Researcher: The target is an HPr-rel-A system PqqD family peptide chaperone from Chromatiales, and the binder is an antibody Fv. Where do they meet?

Target: MNSGTHRWSVLPDTVLHWYCADDETLVYYEQAGTTHLLTATSAEALRFLEYNEANIGELVAVVSQTLTLDVDGDDEFFFLMEALVEQLQKLGLIEACAH

Starting antibody: VH: QVQLVQSGAEVKKPGSSVKVSCKASGGSISDLLISWVRQAPGQGLEWMGWIYASYGRINYAQKFQGRVIITADESSNTAYMELNSLKSEDTAVYYCAKVEYDIDGLSEPHLYLAFDIWGQGTMVTVSS VL: DIVLTQTPLSLPVSLGDQASISCRSSQSVSRYSGNGYPHWYLQKPGQSPKLLIYKNSNRASGVPDRFSGSGSGTDFTLKISRVEAEDLGVYFCSQVQGNFRFTFGAGTKLELK

Computed backbone of the complex, before any changes:
């Protein structure tokens, strides 16, 4: 991976079914037949990538703003987001955008 | 598999500087979170700082802030630690190490971090 | 900063003994790393440290099952069920605190009586 050069988005033809209850967010990934229980951070990242592409810095900004988190200069949140993106890629949910 | 190979031993005078190199193989240095740790003779381990070059992120231990400079050069696949204004108490073995970090999945994204690959160490002796 | 206190600093043993090393943390380490579980390293004489146990209880690759980690809160323990000659050396615990700042315990030297 490289400094801010990878941009991520949900794969084309991905169908996600979202189910939200009080304390929980579930997503059903139809093409894989898998269900994932998500924290707020994971859910907001994936929701944003459904309709947008972003690098890690942009994801940090959007997700932290949506969740009203103070993450300015926060390396832990940055690396959390980087590791989260890697997990989403391994699950086949997102891909690095060409060029 | 990643390997880290460090530069050879150095003897320095007080007041001078030292720059220790850490060359990676089996991976790009800019994509590794590289930490520097030192160990004075007969003493424990002391963290100095880390760099993650592809994201432009660096952190220094408070004790070394202002005296240490950590850099990475992608073209040579090498990280560097420079320590300035050397004193006799800076005599130590200096290690570079790769930091492994990951999460436990999407429902409990808890980070964990460990130094999983270490260089062989570089002895720096500061004497008049 | 977090202070990690290891006890004992020196642990003389006979081969085949059970050994137990304690690591106590002065406080929780970070907002996103859960309980702040420690990692354990072994430094054999003349060698670099090597990762032994990560995230409190997980053995690194190639580490024998006679090594186990446990504990919770601020109190953590590394145990060796039957000490072998290759286990001699200095054991360090480590934790990360907020913003990826690392701390080590002072070390415990496992040595023959």
């Amino acid at each position: 991976m490289n400094s801010g050069t990878h941009r991520w988005s949900v794969l084309p033809d991905t169908v996600l079914h979202w189910y939200c209850a009080d304390d929980e967010t579930l997503v059903y990934y139809e093409q894989a037949g898998t269900t994932h229980l998500l924290t707020a951070t994971s859910a907001e990242a994936l929701r944003f990538l459904e309709y947008n592409e972003a690098n890690i810095g942009e994801l940090v900004a959007v997700v932290s703003q949506t969740l009203t988190l103070d993450v300015d200069g926060d390396d832990e949140f940055f690396f959390l987001m980087e590791a989260l993106v890697e997990q989403l890629q391994k699950l086949g949910l997102i891909e690095a955008c060409a060029h | 598999q990643v390997q880290l190979v460090q530069s050879g031993a150095e003897v320095k005078k007080p007041g001078s500087s030292v720059k220790v190199s850490c060359k990676a193989s089996g991976g790009s240095i800019s994509d590794l979170l590289i930490s520097w740790v030192r160990q004075a003779p007969g003493q424990g381990l002391e963290w100095m700082g880390w760099i993650y070059a592809s994201y432009g992120r660096i952190n220094y231990a408070q004790k070394f802030q202002g005296r240490v400079i950590i850099t990475a050069d992608e073209s040579s696949n090498t990280a560097y630690m420079e320590l300035n204004s050397l004193k006799s108490e800076d005599t130590a073995v200096y290690y570079c190490a790769k930091v492994e970090y990951d999460i436990d999945g999407l429902s409990e994204p808890h980070l964990y971090l460990a130094f999983d690959i270490w260089g062989q160490g570089t002895m720096v002796t500061v004497s008049s | 900063d977090i202070v990690l206190t290891q006890t004992p600093l020196s642990l003389p043993v006979s081969l085949g003994d059970q050994a137990s090393i304690s690591c106590r943390s002065s406080q929780s380490v970070s907002r996103y790393s859960g309980n702040g579980y420690p990692h354990w390293y072994l430094q054999k004489p003349g060698q670099s440290p090597k990762l032994l146990i990560y995230k409190n209880s997980n053995r690194a690759s190639g580490v024998p099952d006679r090594f186990s980690g446990s504990g919770s809160g601020t109190d953590f323990t590394l145990k060796i069920s039957r000490v072998e000659a290759e286990d001699l050396g200095v054991y360090f615990c480590s934790q990360v605190q907020g913003n990826f700042r690392f701390t080590f315990g002072a070390g415990t030297k496992l040595e023959l009586k």

Modeller: Mainly along the target's helix from Asp75 to Leu91 and the neighbouring stretch from Leu37 to Ser42. Structures and outcomes alike are computed, not measured, with each effect judged from a predicted interface. Numbering is sequential along each chain, and antibody residues are marked heavy or light.

Researcher: Light Phe100 rests against target Glu76 and Phe79. What does light Phe100→Leu do?

Modeller: Predicted affinity increases greatly, making this the best design so far. Leucine keeps both contacts and adds target Asp75. The aromatic ring is probably too bulky for this spot.

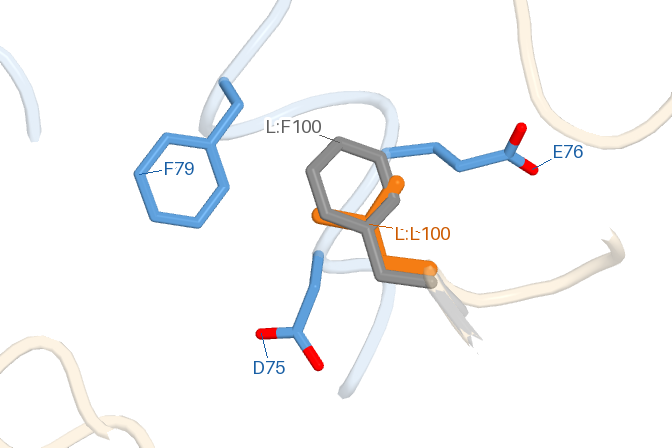
Light Phe100→Leu, with the old side chain gray, the new one orange, and target Asp75, Glu76 and Phe79 blue. Only one of the repeated predictions is pictured each time, with dashes for its possible hydrogen bonds; a bond that most other predictions lack is treated as absent in the text.

Researcher: And heavy Leu106→Tyr? The leucine sits among target Leu38, Ser42, Leu84, Gln87 and Leu88, its backbone hydrogen-bonded to Thr39 and Ser42.

Modeller: That is expected to hurt, so leucine stays. Tyrosine only grazes target Leu37 and Thr39, and heavy Ser107 loses its backbone bond to target Leu37. The ring seems too large for this mostly hydrophobic pocket.

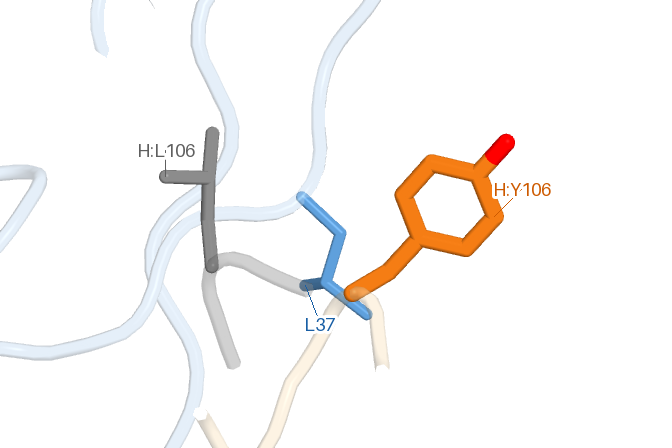
Heavy Leu106→Tyr beside target Leu37, with the old binder overlaid on the new pose.

Researcher: Light Leu100 touches target Asp75, Glu76 and Phe79. What about light Leu100→Asn?

Modeller: Predicted affinity is about the same, and leucine remains. Asparagine hydrogen-bonds to the backbone of target Gly73 and Asp75. Since polar and nonpolar residues both serve, the earlier gain likely comes from removing the ring.

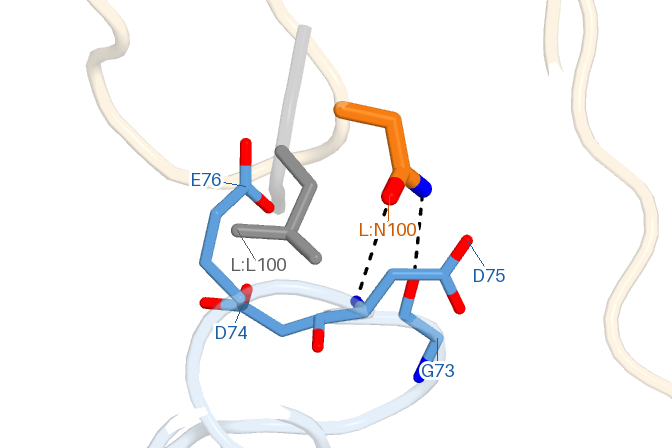
Light Leu100→Asn near target Gly73, Asp75 and Glu76, with the old binder overlaid on the new pose.

Researcher: Heavy Tyr101 lies against target Phe79 and Glu82. How does heavy Tyr101→Asn fare?

Modeller: Predicted affinity decreases, and the variant is dropped. Asparagine still touches target Phe79 and hydrogen-bonds to its backbone and to Glu82. Those bonds apparently cannot replace a larger nonpolar surface.

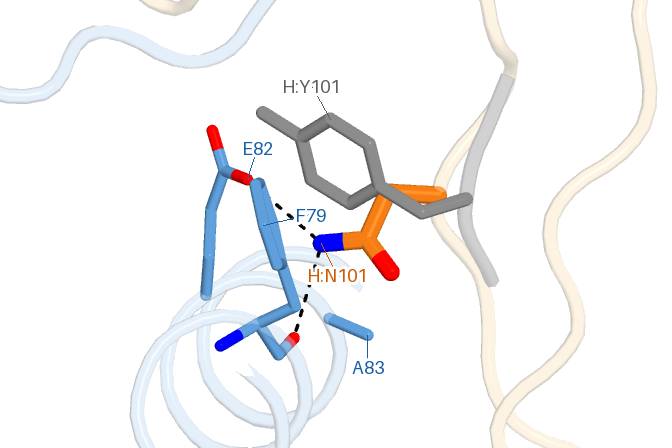
Heavy Tyr101→Asn with target Phe79, Glu82 and Ala83.

Researcher: What of heavy Tyr52→Ile? This tyrosine contacts target Phe78 and Phe79 and hydrogen-bonds to Glu82.

Modeller: It is expected to hurt and is not kept. Isoleucine retains only target Phe79. A polar tip reaching target Glu82 may matter here, even though heavy Tyr55 picks up a bond to that residue.

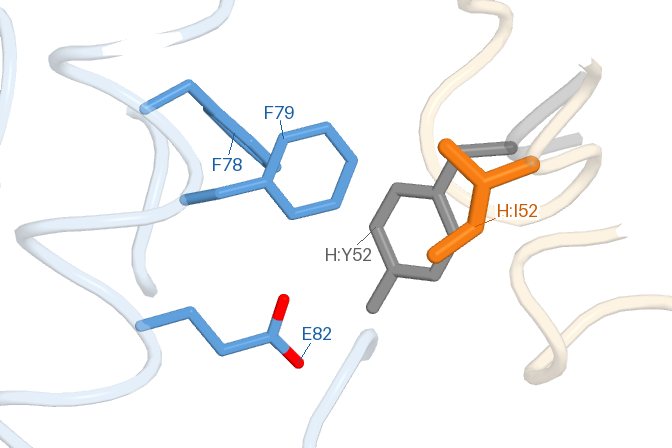
Heavy Tyr52→Ile with target Phe78, Phe79 and Glu82.

Researcher: Consider heavy Leu33→Ile + Tyr101→Gly + Glu108→Asn + Leu111→Phe. Both leucines and the tyrosine touch target Phe79. The tyrosine also meets target Glu82, heavy Leu111 meets target Glu76 and Leu80, and heavy Glu108 grazes target Thr39.

Modeller: Together they decrease predicted affinity, so none carries forward. Phenylalanine adds target Ala83, isoleucine and asparagine change little, and glycine makes no lasting contact. Losing the side chain at heavy 101 is a plausible cause, though not isolated.

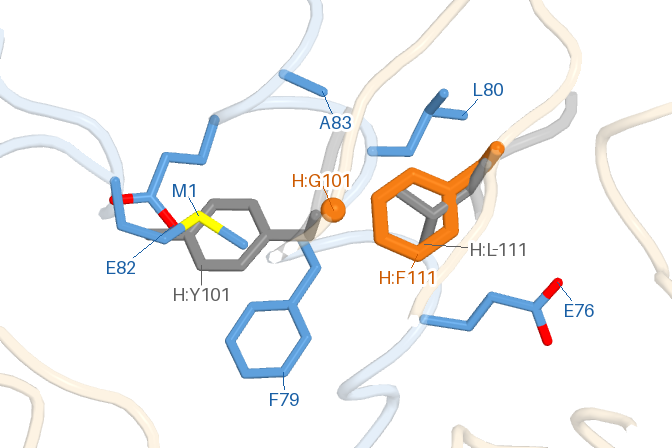
Heavy Leu111→Phe + Tyr101→Gly with target Glu76, Phe79, Leu80, Glu82 and Ala83.

Researcher: And heavy Tyr55→His + Asp102→Glu + Leu106→Ile + Glu108→Asn? On the target, the tyrosine meets Gly4, Ile56 and Phe78, the aspartate bonds to Gln87, the leucine fills its pocket, and the glutamate brushes Thr39.

Modeller: Predicted affinity holds level, leaving the best design so far unchanged. Isoleucine occupies the pocket, reaching target His36 and Leu91, and asparagine settles against Thr39. Histidine loses target Ile56, and the new glutamate loses the Gln87 bond. The pocket seems to accept another branched aliphatic residue, although gains and losses may cancel.

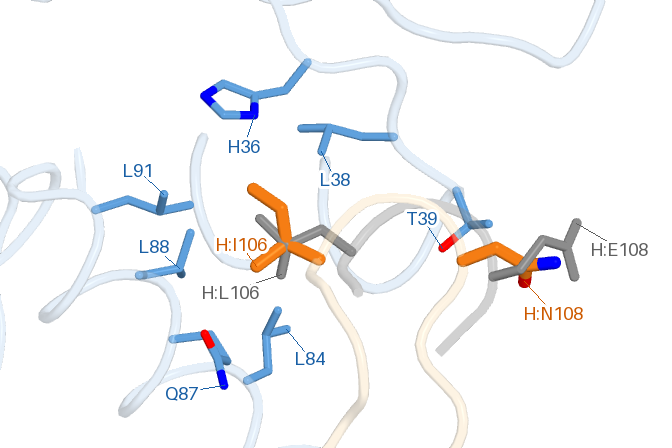
Heavy Leu106→Ile + Glu108→Asn with target His36, Leu38, Thr39, Leu84, Leu88 and Leu91.

Researcher: What about heavy Tyr55→Ser alone? Tyrosine touches target Phe78 and bonds to the backbone of Gly4 and Ile56.

Modeller: Little change is expected, and tyrosine stays. Serine keeps only target Phe78, suggesting that those bonds contribute little.

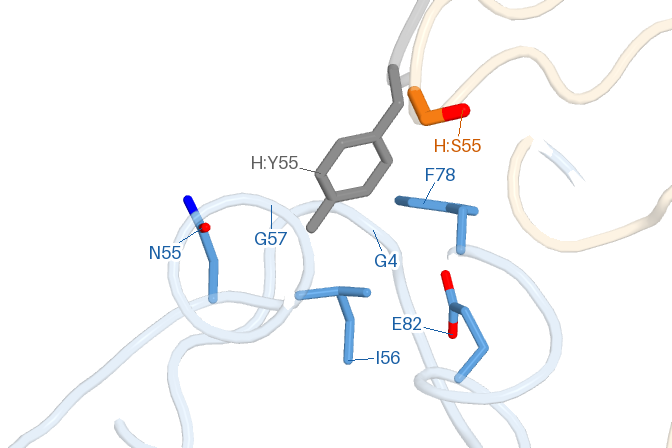
Heavy Tyr55→Ser with target Gly4, Ile56 and Phe78.

Researcher: Take heavy Tyr52→Lys + Arg57→Lys + Glu100→Asp + Pro109→Asp. On the target, the tyrosine meets Phe78, Phe79 and Glu82, the arginine pairs with Asp75 and touches Phe78, and the proline touches Thr39. The glutamate has no stable contact.

Modeller: Predicted affinity increases, and all four enter the best design so far. Heavy Lys52 forms a salt bridge with target Glu82 while still touching Phe79, and heavy Lys57 preserves arginine's contacts. Heavy Asp109 hydrogen-bonds to target Thr39 and Thr41 and touches Leu80, while heavy Asp100 has no steady partner. The new polar pairings probably help, but their shares are unknown.

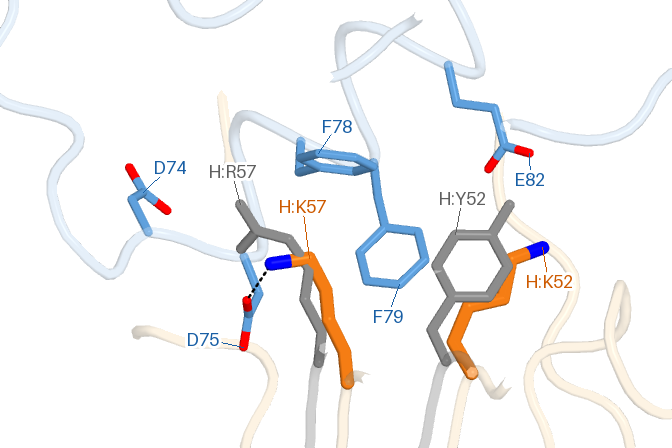
Heavy Tyr52→Lys + Arg57→Lys with target Asp75, Phe78, Phe79 and Glu82.

Researcher: Heavy Tyr55 now touches target Gly4, Phe78 and Phe79 and bonds to Glu82. What does heavy Tyr55→Ser do here?

Modeller: Predicted affinity hardly moves, so tyrosine is retained. Serine again touches only target Phe78. The ring appears dispensable in both settings.

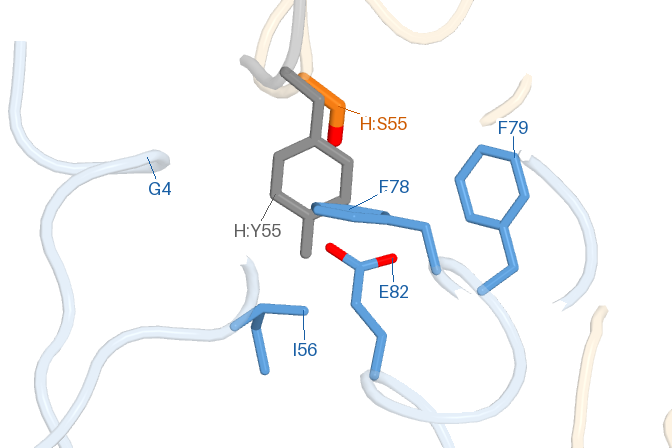
Heavy Tyr55→Ser with target Gly4, Phe78, Phe79 and Glu82.

Researcher: How about heavy Tyr55→Thr + heavy Tyr101→Arg + heavy Ile103→Met + light Asn99→Arg? Both tyrosines contact target Phe79 and Glu82, the isoleucine covers target Ala83, Leu84 and Gln87, and the asparagine bonds to the backbone of target Asp75.

Modeller: This is expected to hurt badly and is discarded. The antibody cannot be placed reliably on the target, so no contacts explain the loss or single out a substitution.

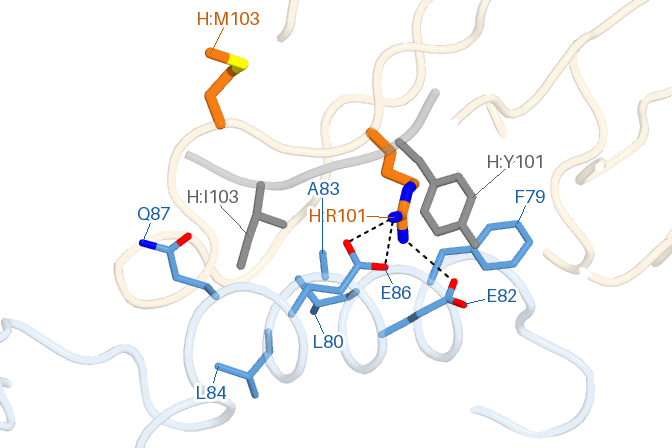
Heavy Ile103→Met + Tyr101→Arg with target Phe79, Glu82, Ala83, Leu84 and Gln87.

Researcher: And heavy Lys52→Tyr + heavy Asp102→Gly + heavy Asp109→Pro + light Gln97→Thr? In order, their main target partners are Glu82, Gln87, the Thr39 and Thr41 pair, and, faintly, Glu76.

Modeller: Predicted affinity decreases, so the variant is set aside. Tyrosine trades the salt bridge to target Glu82 for a hydrogen bond, glycine and proline lose the aspartates' bonds, and threonine remains peripheral. Those polar pairings likely matter, at least collectively.

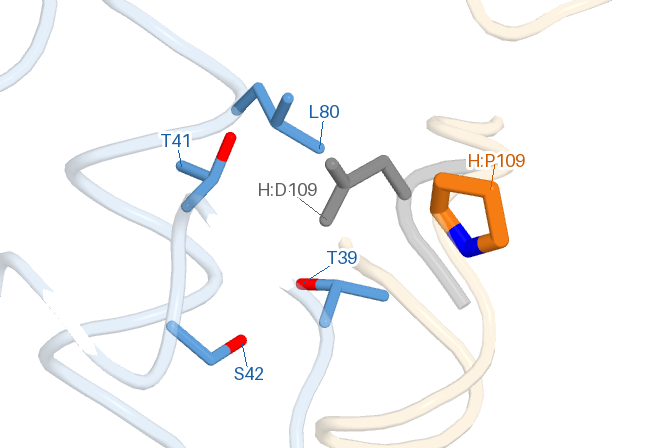
Heavy Asp109→Pro with target Thr39, Thr41, Ser42 and Leu80.

Researcher: What follows from heavy Tyr101→Leu + light Pro38→Val? The tyrosine touches target Phe79 and bonds to Glu82, while the proline has no consistent target contact.

Modeller: The pair is expected to help and joins the best design so far. Leucine keeps only target Phe79, and valine makes no steady contact. Heavy 101 may need nonpolar packing more than a hydrogen bond, but valine could also contribute indirectly.

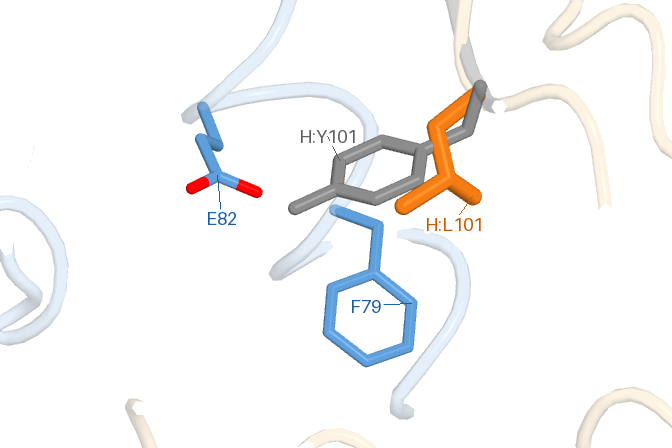
Heavy Tyr101→Leu with target Phe79 and Glu82.

Researcher: What about heavy Leu101→Tyr + light Leu100→Phe? Both leucines touch target Phe79, and the light one also meets target Asp75 and Glu76.

Modeller: Predicted affinity decreases sharply, so both leucines stay. Tyrosine regains its bond to target Glu82, while phenylalanine loses Asp75. Given the earlier single substitution at light 100, that ring probably explains much of the drop.

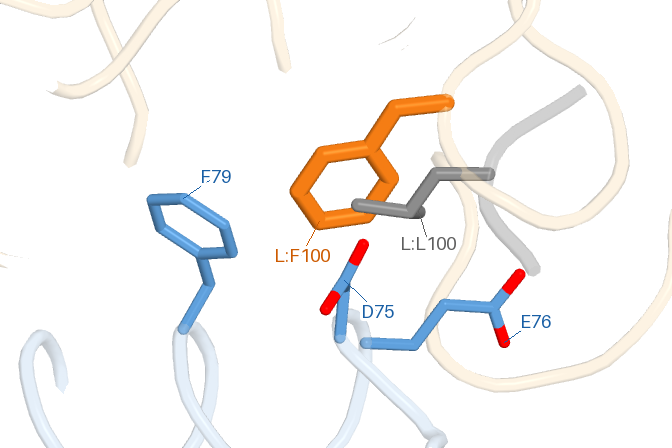
Light Leu100→Phe with target Asp75, Glu76 and Phe79.

Researcher: Light Asn35 has no regular target partner. What does light Asn35→Arg do?

Modeller: Predicted affinity is essentially unchanged, and asparagine stays. Arginine forms a salt bridge with target Glu76, perhaps offset by the cost of shedding water and immobilising a flexible side chain.

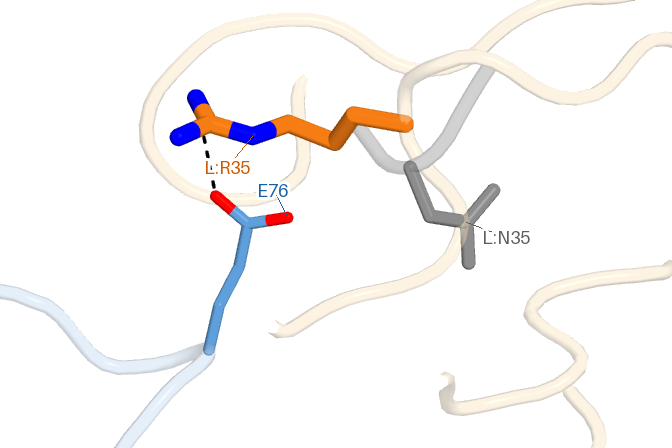
Light Asn35→Arg with target Glu76.

Researcher: Which design is best overall?

Modeller: The one with heavy Tyr52→Lys + Arg57→Lys + Glu100→Asp + Tyr101→Leu + Pro109→Asp and light Pro38→Val + Phe100→Leu. Its predicted affinity is far above the starting design's, and its interface is modelled with confidence.

Final antibody: VH: QVQLVQSGAEVKKPGSSVKVSCKASGGSISDLLISWVRQAPGQGLEWMGWIKASYGKINYAQKFQGRVIITADESSNTAYMELNSLKSEDTAVYYCAKVDLDIDGLSEDHLYLAFDIWGQGTMVTVSS VL: DIVLTQTPLSLPVSLGDQASISCRSSQSVSRYSGNGYVHWYLQKPGQSPKLLIYKNSNRASGVPDRFSGSGSGTDFTLKISRVEAEDLGVYFCSQVQGNLRFTFGAGTKLELK

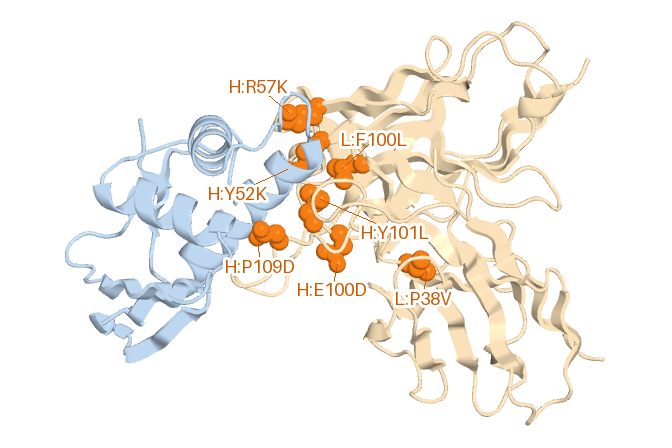
The final complex, with the target pale blue, the binder pale orange and side chains that differ from the start as orange spheres.

Researcher: What does this target want from a binder?

Modeller: The predictions favor medium-sized aliphatic residues on its hydrophobic surface. Heavy Leu106 fills the pocket lined by target Leu38, Leu84, Leu88 and Leu91, with heavy Ile103 alongside. Heavy Trp50, Leu101 and Leu111 and light Leu100 surround target Phe79, though asparagine also serves at light 100.

Around that core they favor, as a group, heavy Lys52 and Lys57 paired with target Glu82 and Asp75, and heavy Asp109 bonded to target Thr39 and Thr41. Heavy 55 and light 35 appear tolerant. They argue against aromatic rings at light 100 and heavy 106, a small or short polar residue at heavy 101, and a purely nonpolar one at heavy 52.